# Mutating a minibinder against a short-chain dehydrogenase

The target, a short-chain dehydrogenase from Myxococcota: MLLENKVIIVTGATSGIGAATAVEAARQGARVVVAGRRADKGEEVVGHIRAQGGQALFVRTDVTREAEVESLVARTVAEYGRLDGAFNNAGIPGPLGKLADIPPAEYRQLMSVNLDSALLCMRHEIAAMKKSGGGAIVNCASILSHVAGPTFGAYASAKHGLLGMTKAAALDYATEGIRVNAVLPGPIETELWSHLEHGDPVFNAFISGVPMQRSARSEEVARPVLFLLSDWATYITGTALAIDGGYTAQ

The starting minibinder, 88 residues long: MSKRFTSESVAKPLRKILIFLMFFGEQDVMEELYKAIKKLEDNPGKTYDADDIEEMADDVLEKLSKDGDIDDFDENIANNMRYIFRGR

Folding the sequences together gives this model.
Amino acid sequence: MLLENKVIIVTGATSGIGAATAVEAARQGARVVVAGRRADKGEEVVGHIRAQGGQALFVRTDVTREAEVESLVARTVAEYGRLDGAFNNAGIPGPLGKLADIPPAEYRQLMSVNLDSALLCMRHEIAAMKKSGGGAIVNCASILSHVAGPTFGAYASAKHGLLGMTKAAALDYATEGIRVNAVLPGPIETELWSHLEHGDPVFNAFISGVPMQRSARSEEVARPVLFLLSDWATYITGTALAIDGGYTAQ
Amino acid sequence: MSKRFTSESVAKPLRKILIFLMFFGEQDVMEELYKAIKKLEDNPGKTYDADDIEEMADDVLEKLSKDGDIDDFDENIANNMRYIFRGR
Repeated sequence: MLLENKVIIVTGATSGIGAATAVEAARQGARVVVAGRRADKGEEVVGHIRAQGGQALFVRTDVTREAEVESLVARTVAEYGRLDGAFNNAGIPGPLGKLADIPPAEYRQLMSVNLDSALLCMRHEIAAMKKSGGGAIVNCASILSHVAGPTFGAYASAKHGLLGMTKAAALDYATEGIRVNAVLPGPIETELWSHLEHGDPVFNAFISGVPMQRSARSEEVARPVLFLLSDWATYITGTALAIDGGYTAQ
Repeated sequence: MSKRFTSESVAKPLRKILIFLMFFGEQDVMEELYKAIKKLEDNPGKTYDADDIEEMADDVLEKLSKDGDIDDFDENIANNMRYIFRGR
């Protein structure tokens, strides 16, 4: 299995891309720590993993609070003896609006969740990985790390900044056996999306801008993340991997 | 008196929020937001003021919460709903 016996933390893992990545990592032999704000949703993810014969536990974590991030990593090491990988995926959309209309306090809240939390997570993840003989980190960025769009200025700013952190951490820890990469997802399919795709001209116009003419399934994002966490990616560090159906190639 | 907006003029910016949510793959919040949008679109003659929009956002948030627990993600979406006319 691709992640056999690896201990992996996934943040923002109670739903969406994070939940899918936690499930796929466990399917590939990882022992997974599911981190997030909602215990009910987190325990559902853990239950799904355990029902398939995998190993997981849930740790309630607000990634904007460094003490909780430290406790998350400490609990991971206490339960599974090491830390081999992490997917830093927690995020919120933040305020939508033209740049000059965004209240500074809402901008700061977005930056706290979408950018500063990655710094906090990597501080404690790297410390544990050094003690484990190395490791791999994947930060969940966005196609909005390379481009922007009207009204997305706050979100795009955080996701652009995350690429800078990814590169710096990759270079700082390269000789310590720690790899740090980012994935840049495009749009993700949901059950609701399939209903809208059939009859919603706004959704159809948005998808027409994606060269592959569709959104990704969650596992199509999760699998590249697992690859970057795996021993198949040992010479890959500091990279930004687009998973966007060709969106940013044009 | 407070400004009133048509169902279409409320639904349009809510659909922008819904499209942005595609980047997160968050099924539950997308479902609740879509239900609110459908209710607006099914009542094209109706108008709404700021209090109606806030009530709509609160209803979405209530349906997503469990035992009073509110996810930062869900609260952020409710705030985006409350402020769909910001800058106008």

The binder's first helix lay against a largely hydrophobic site that included target Pro93, Phe152, Tyr155, Pro187, Phe203 and Phe206. Its fourth helix followed the target loop from Ile92 to Leu96, and acidic binder residues met target Arg37 and Arg38.

All structures and effects described here were computed, not measured. Each variant was built on, and compared with, the best design so far, called the reference.

1. I19V+F24P+K66R was predicted to diminish binding. Binder Phe24 had rested on target Ile92, Pro93 and Tyr155, whereas proline, which also tends to disrupt helices, made no steady contact. The shorter Val19 only grazed the target, and Arg66 lost the contact with target Asp40.

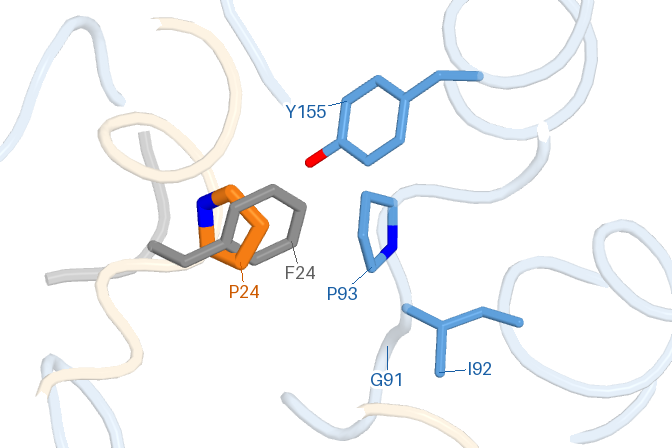
F24P beside target Ile92, Pro93 and Tyr155, with the old side chain gray, the new one orange and target residues blue. Here and below, any dashes link polar atoms that lie close in one sampled model; a bond that most other predictions lack is treated as absent in the text.

2. I70V+N76S brought a gain in predicted binding and became the reference. Like asparagine, binder Ser76 touched target Ile92 and hydrogen-bonded to the Gly94 backbone, while binder Asn80 gained packing against target Leu96. Position 70 stayed peripheral. A smaller polar residue at 76 may have let the helix settle against the loop.

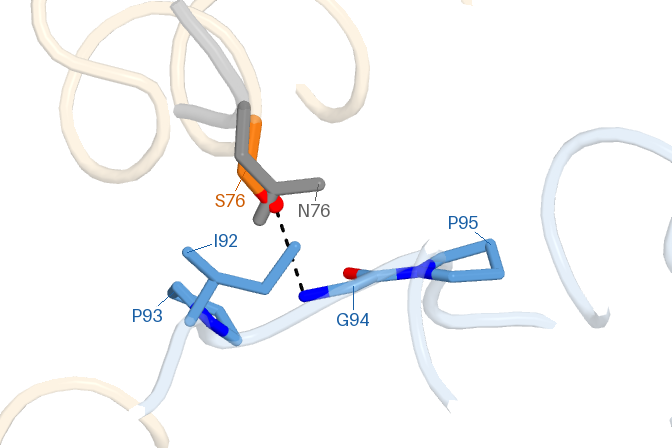
N76S beside the target loop from Ile92 to Pro95.

3. The L18A+D42N+I77V mutant was expected to bind more avidly than the reference, and replaced it. The new side chains themselves made little or no contact, but binder Leu21 and Ser76 now reached target Pro93. Trimming positions 18 and 77 perhaps let their neighbors move closer.

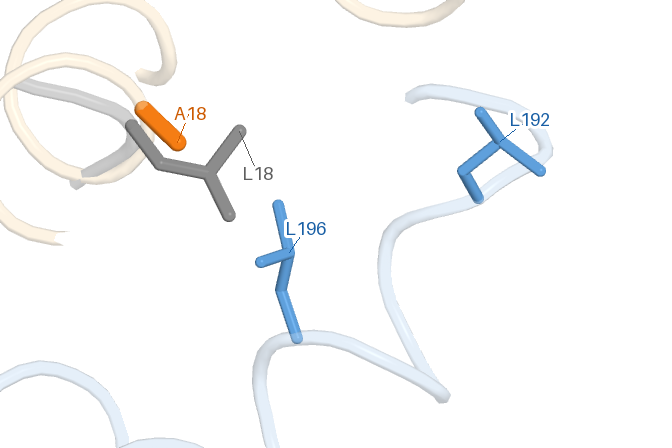
L18A near target Leu192 and Leu196.

4. L21E+Y34F+F73L+S76Y looked like a far worse binder in the prediction. No reliable pose emerged, so the cause was uncertain. Binder Leu21, Phe73 and Ser76 had all touched target Pro93, and a charge at 21 or a large ring at 76 could plausibly have upset that nonpolar packing.

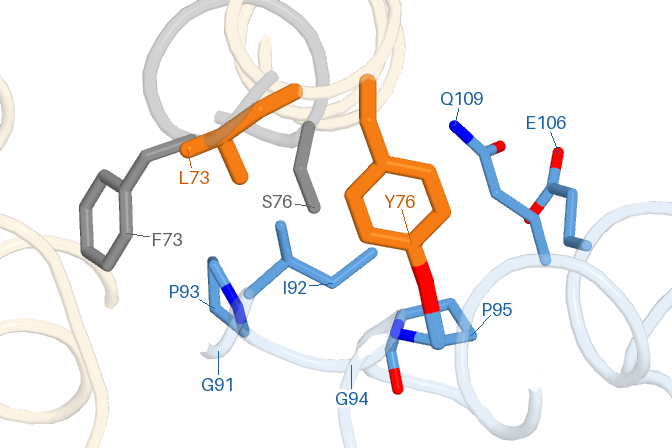
S76Y and F73L near target Ile92, Pro93 and Gly94.

5. Modelled with the target, A18G+F24I+E26Q+E31L seemed a weaker binder. Binder Ile24 kept target Pro93 and Tyr155 but missed Ile92, and Gln26 lost the hydrogen bond to target Ser15. Leu31 shifted from target Leu192 to Leu196, while Gly18 may have destabilized the first helix.

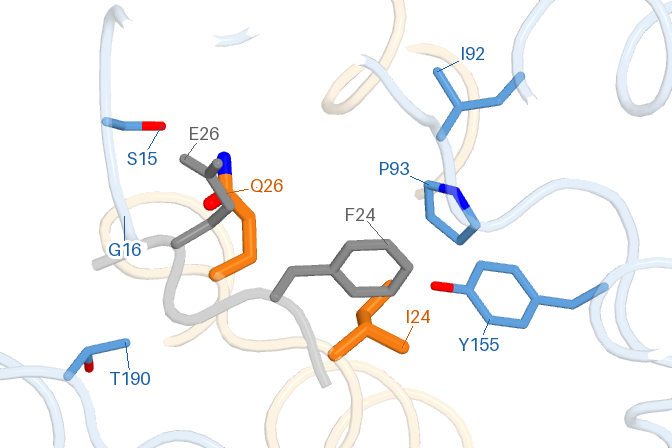
F24I and E26Q with target Ser15, Ile92, Pro93 and Tyr155.

6. With M22V+F73Y, predicted binding was diminished. Binder Val22 kept the backbone hydrogen bond to target Ile188 but fell short of Phe206 and Ile207, which the long, flexible methionine had reached. Tyr73 retained phenylalanine's contacts, making position 22 the more visible suspect.

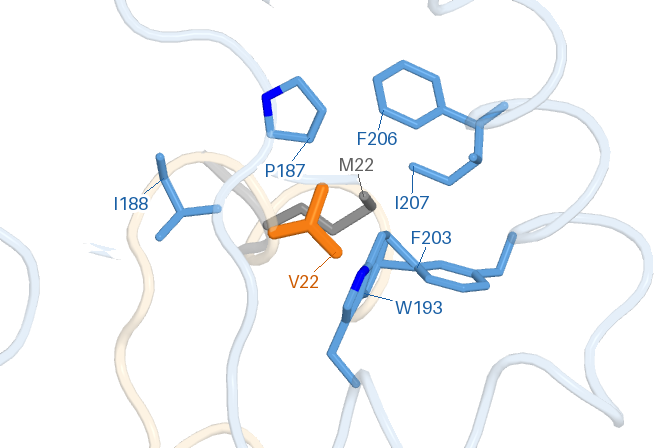
M22V among target Pro187, Trp193, Phe203, Phe206 and Ile207.

7. F23Y+Y34Q+L64V+S76D caused a large loss in computed binding. Binder Tyr23 brought a hydroxyl into a nonpolar pocket and lost target Leu144, while Gln34 exchanged target Leu196 for Trp193. Asp76 kept the hydrogen bond to target Gly94 but placed a charge against an uncharged loop. Val64 retained its backbone contact.

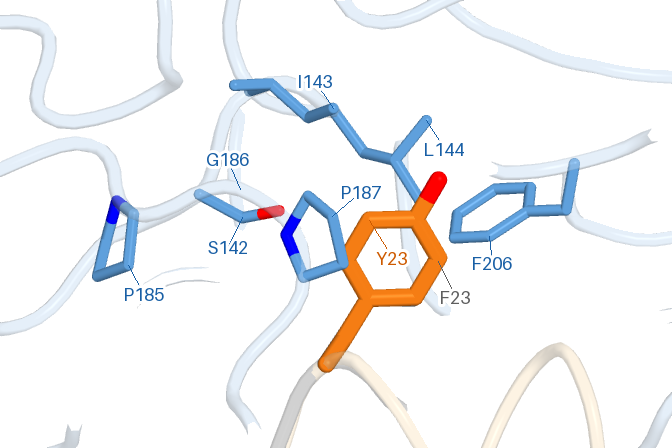
F23Y beside target Ile143, Leu144, Gly186 and Phe206.

8. The I17A+E31D+Y34S+F73W mutant was expected to bind much less avidly, and gave no dependable pose. It shortened three binder side chains that had covered target Leu96, Leu192 and Leu196, and enlarged the ring facing target Ile92 and Pro93. Lost packing and crowding were both possible causes.

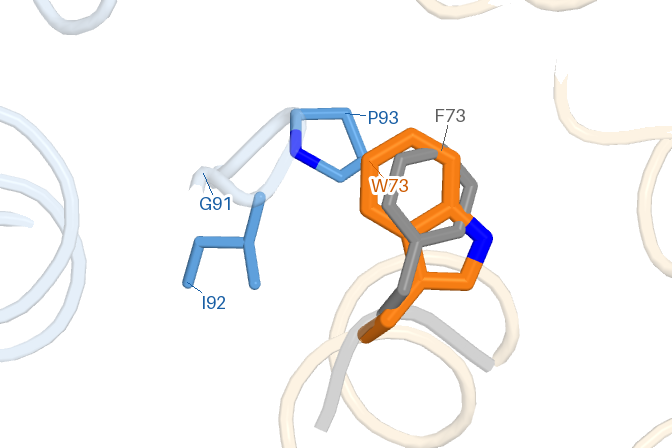
F73W near target Gly91, Ile92 and Pro93.

9. R15V+I17L+F20Y+N80F also looked far worse, with the prediction unable to place it confidently. Binder Asn80 had hydrogen-bonded to the backbone of target Gly94 and Leu96, which a phenylalanine side chain cannot do. Val15 also removed a positive charge beside target Asp200, though no single mutation could be blamed.

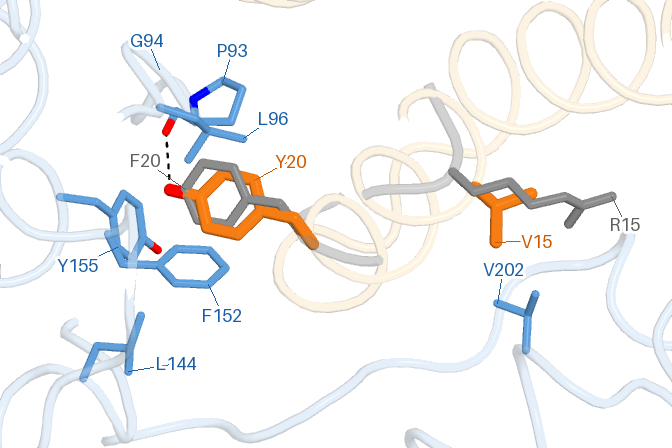
F20Y and R15V with target Pro93, Leu96, Phe152, Tyr155 and Val202.

10. In the modelled complex, A50E+A57G+F73I+R86L seemed much weaker. Binder Leu86 gave up arginine's salt bridge to target Glu106 and its packing on Pro103, and Ile73 lost target Ile92. Positions 50 and 57 made no steady contact, although glycine might have weakened the third helix.

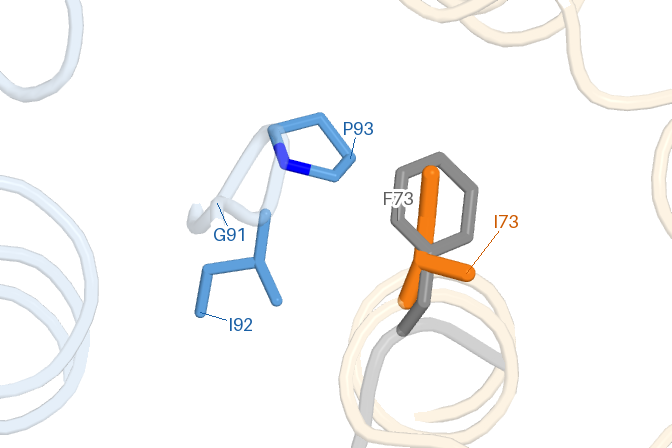
F73I beside target Gly91, Ile92 and Pro93.

11. D67K+D69E+D74H+G87L enhanced predicted binding and became the reference. The longer binder Glu69 formed a salt bridge with target Arg60 and hydrogen bonds to the Ala39 and Asp40 backbone, despite Asp40's like charge. Binder His74 hydrogen-bonded to target Arg38, as did the Lys67 backbone to target Lys41, and Leu87 covered target Leu96 and Thr151. Binder Glu26 and Asp71 also gained salt bridges to target Arg38. The benefit may have been shared across this network.

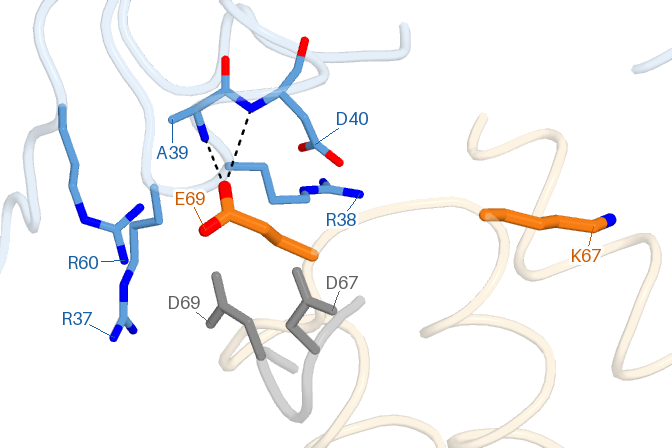
D69E and D67K near target Arg38, Ala39, Asp40 and Arg60, with the earlier binder overlaid on the variant's pose.

12. Y34K+R86L produced a large predicted loss. The ring of binder Tyr34 had lain on target Leu192 and Leu196, a greasy surface that lysine scarcely touched. Leu86 again lacked the salt bridge to target Glu106, so either mutation could have been responsible.

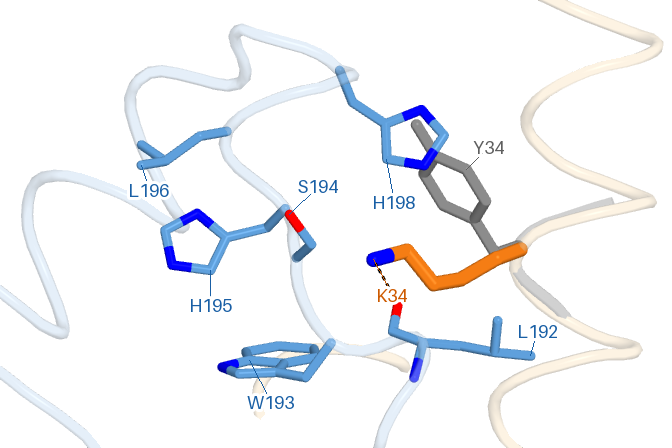
Y34K near target Leu192, Trp193 and Leu196.

13. The E31R+D71K+F73L mutant was expected to bind far less avidly, and its pose was unresolved. Binder Asp71 had paired with target Arg38, so lysine probably turned attraction into repulsion. The mutations also removed the ring at 73 and reversed the charge at the peripheral position 31.

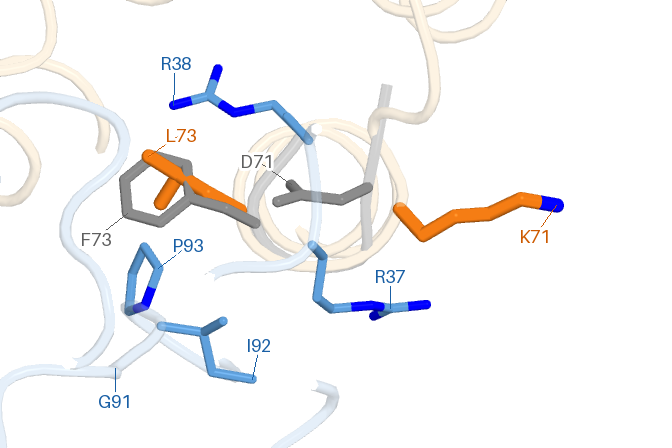
F73L and D71K near target Arg37, Arg38, Ile92 and Pro93.

14. M22L+E26S+D71N looked like a much poorer binder in the model. Neutralizing binder positions 26 and 71 removed both of their salt bridges to target Arg38, and Ser26 lost the hydrogen bond to target Ser15. Leu22 kept most of methionine's contacts but missed target Ile207.

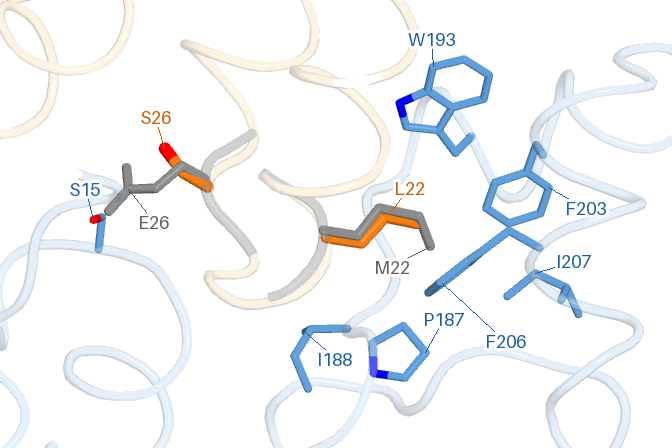
M22L and E26S with target Ser15, Trp193, Phe206 and Ile207.

15. Modelled in complex, R15K+H74Y+F85Y+R86G seemed far weaker. Binder Lys15 preserved the salt bridge to target Asp200, Tyr74 still engaged target Arg38, and position 85 stayed out of contact. The clearest casualty was binder Arg86, as glycine abandoned target Pro103 and Glu106.

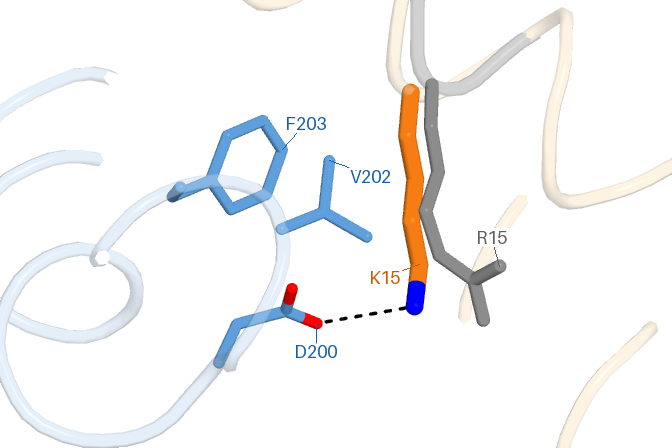
R15K beside target Asp200, Val202 and Phe203.

16. F23T+E26T+H74K sharply diminished predicted binding. Threonine seemed too small for the pocket that binder Phe23 had filled against target Ile143, Leu144, Gly186 and Pro187. Thr26 lost its polar links to target Ser15 and Arg38, and Lys74 replaced a hydrogen bond to that arginine with a like charge.

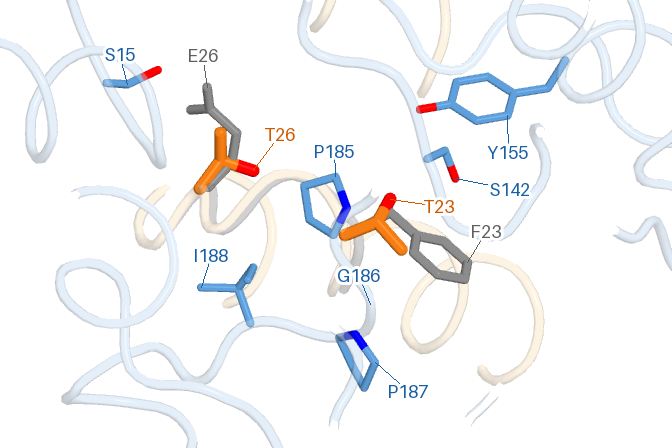
F23T and E26T with target Ser15, Tyr155, Gly186 and Pro187.

17. F20M+M22Y+E26Q led to a loss in computed binding. Binder Met20 kept phenylalanine's partners, but Tyr22 lost target Trp193, Phe206 and Ile207, suggesting that a rigid ring fitted there poorly. Gln26 held the hydrogen bond to target Ser15 but could not form a salt bridge with Arg38.

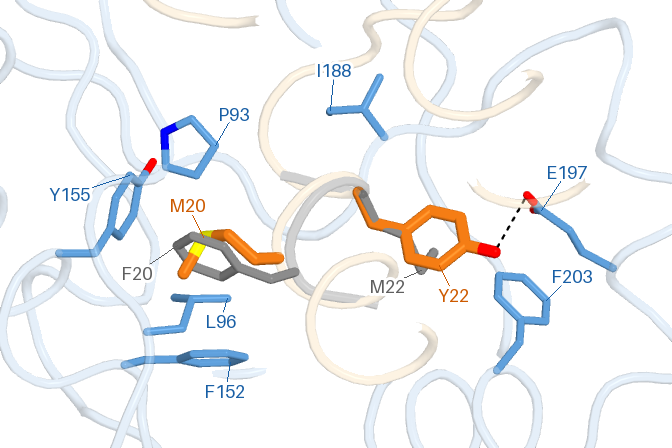
M22Y and F20M with target Pro93, Phe152, Tyr155, Ile188 and Phe203.

18. The F20Y+L21Y mutant was expected to bind much less avidly. Both tyrosines retained the old packing, and binder Tyr20 even added a hydrogen bond to the target Pro93 backbone. Elsewhere, binder Met22 lost target Phe206 and Ser76 lost target Ile92. Extra bulk may have shifted the binder, but the contacts did not fully explain so large a drop.

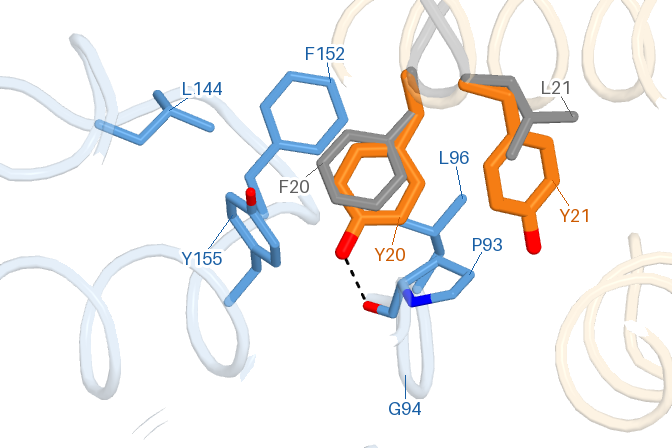
F20Y and L21Y near target Pro93, Leu96, Phe152 and Tyr155.

The best design overall was variant 11, which carried L18A+D42N+D67K+D69E+I70V+D74H+N76S+I77V+G87L. It had a confidently modelled interface and was predicted to bind far better than the start.

Its sequence: MSKRFTSESVAKPLRKIAIFLMFFGEQDVMEELYKAIKKLENNPGKTYDADDIEEMADDVLEKLSKKGEVDDFHESVANNMRYIFRLR

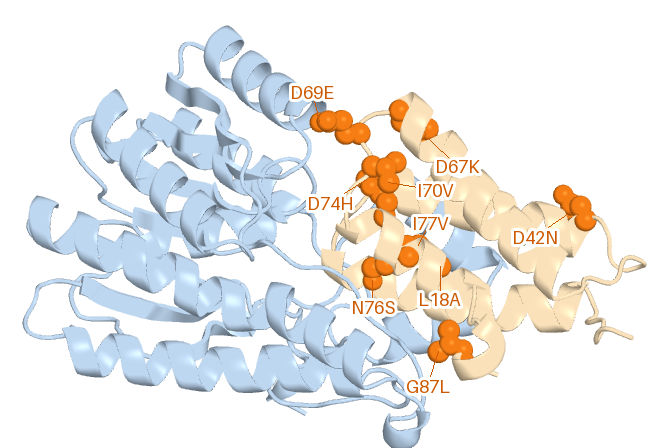
The final complex, with the target pale blue, the binder pale orange and side chains that differ from the start as orange spheres.

Because mutations always came in groups, the preferences of individual positions remain inferences. The predictions favor a hydrophobic first helix on the binder, with phenylalanines at 20, 23 and 24, Ile19 and Leu21 alongside, and a flexible Met22 reaching target Phe206 and Ile207. They also favor binder Tyr34 over target Leu192 and Leu196, Phe73 against target Ile92 and Pro93, and a leucine at 87 covering target Leu96. Small polar residues, Ser76 and Asn80, suit the backbone of the target loop at Gly94.

Around that core, the models favor complementary charges: binder Glu26, Glu69, Asp71 and Asp72 facing target Arg37, Arg38 and Arg60, a basic residue at 15 for target Asp200, and Arg86 for target Glu106. They argue against shrinking the core side chains, swapping the phenylalanines for tyrosine, putting proline in the first helix, pointing lysine at target Arg38, or giving up the salt bridges.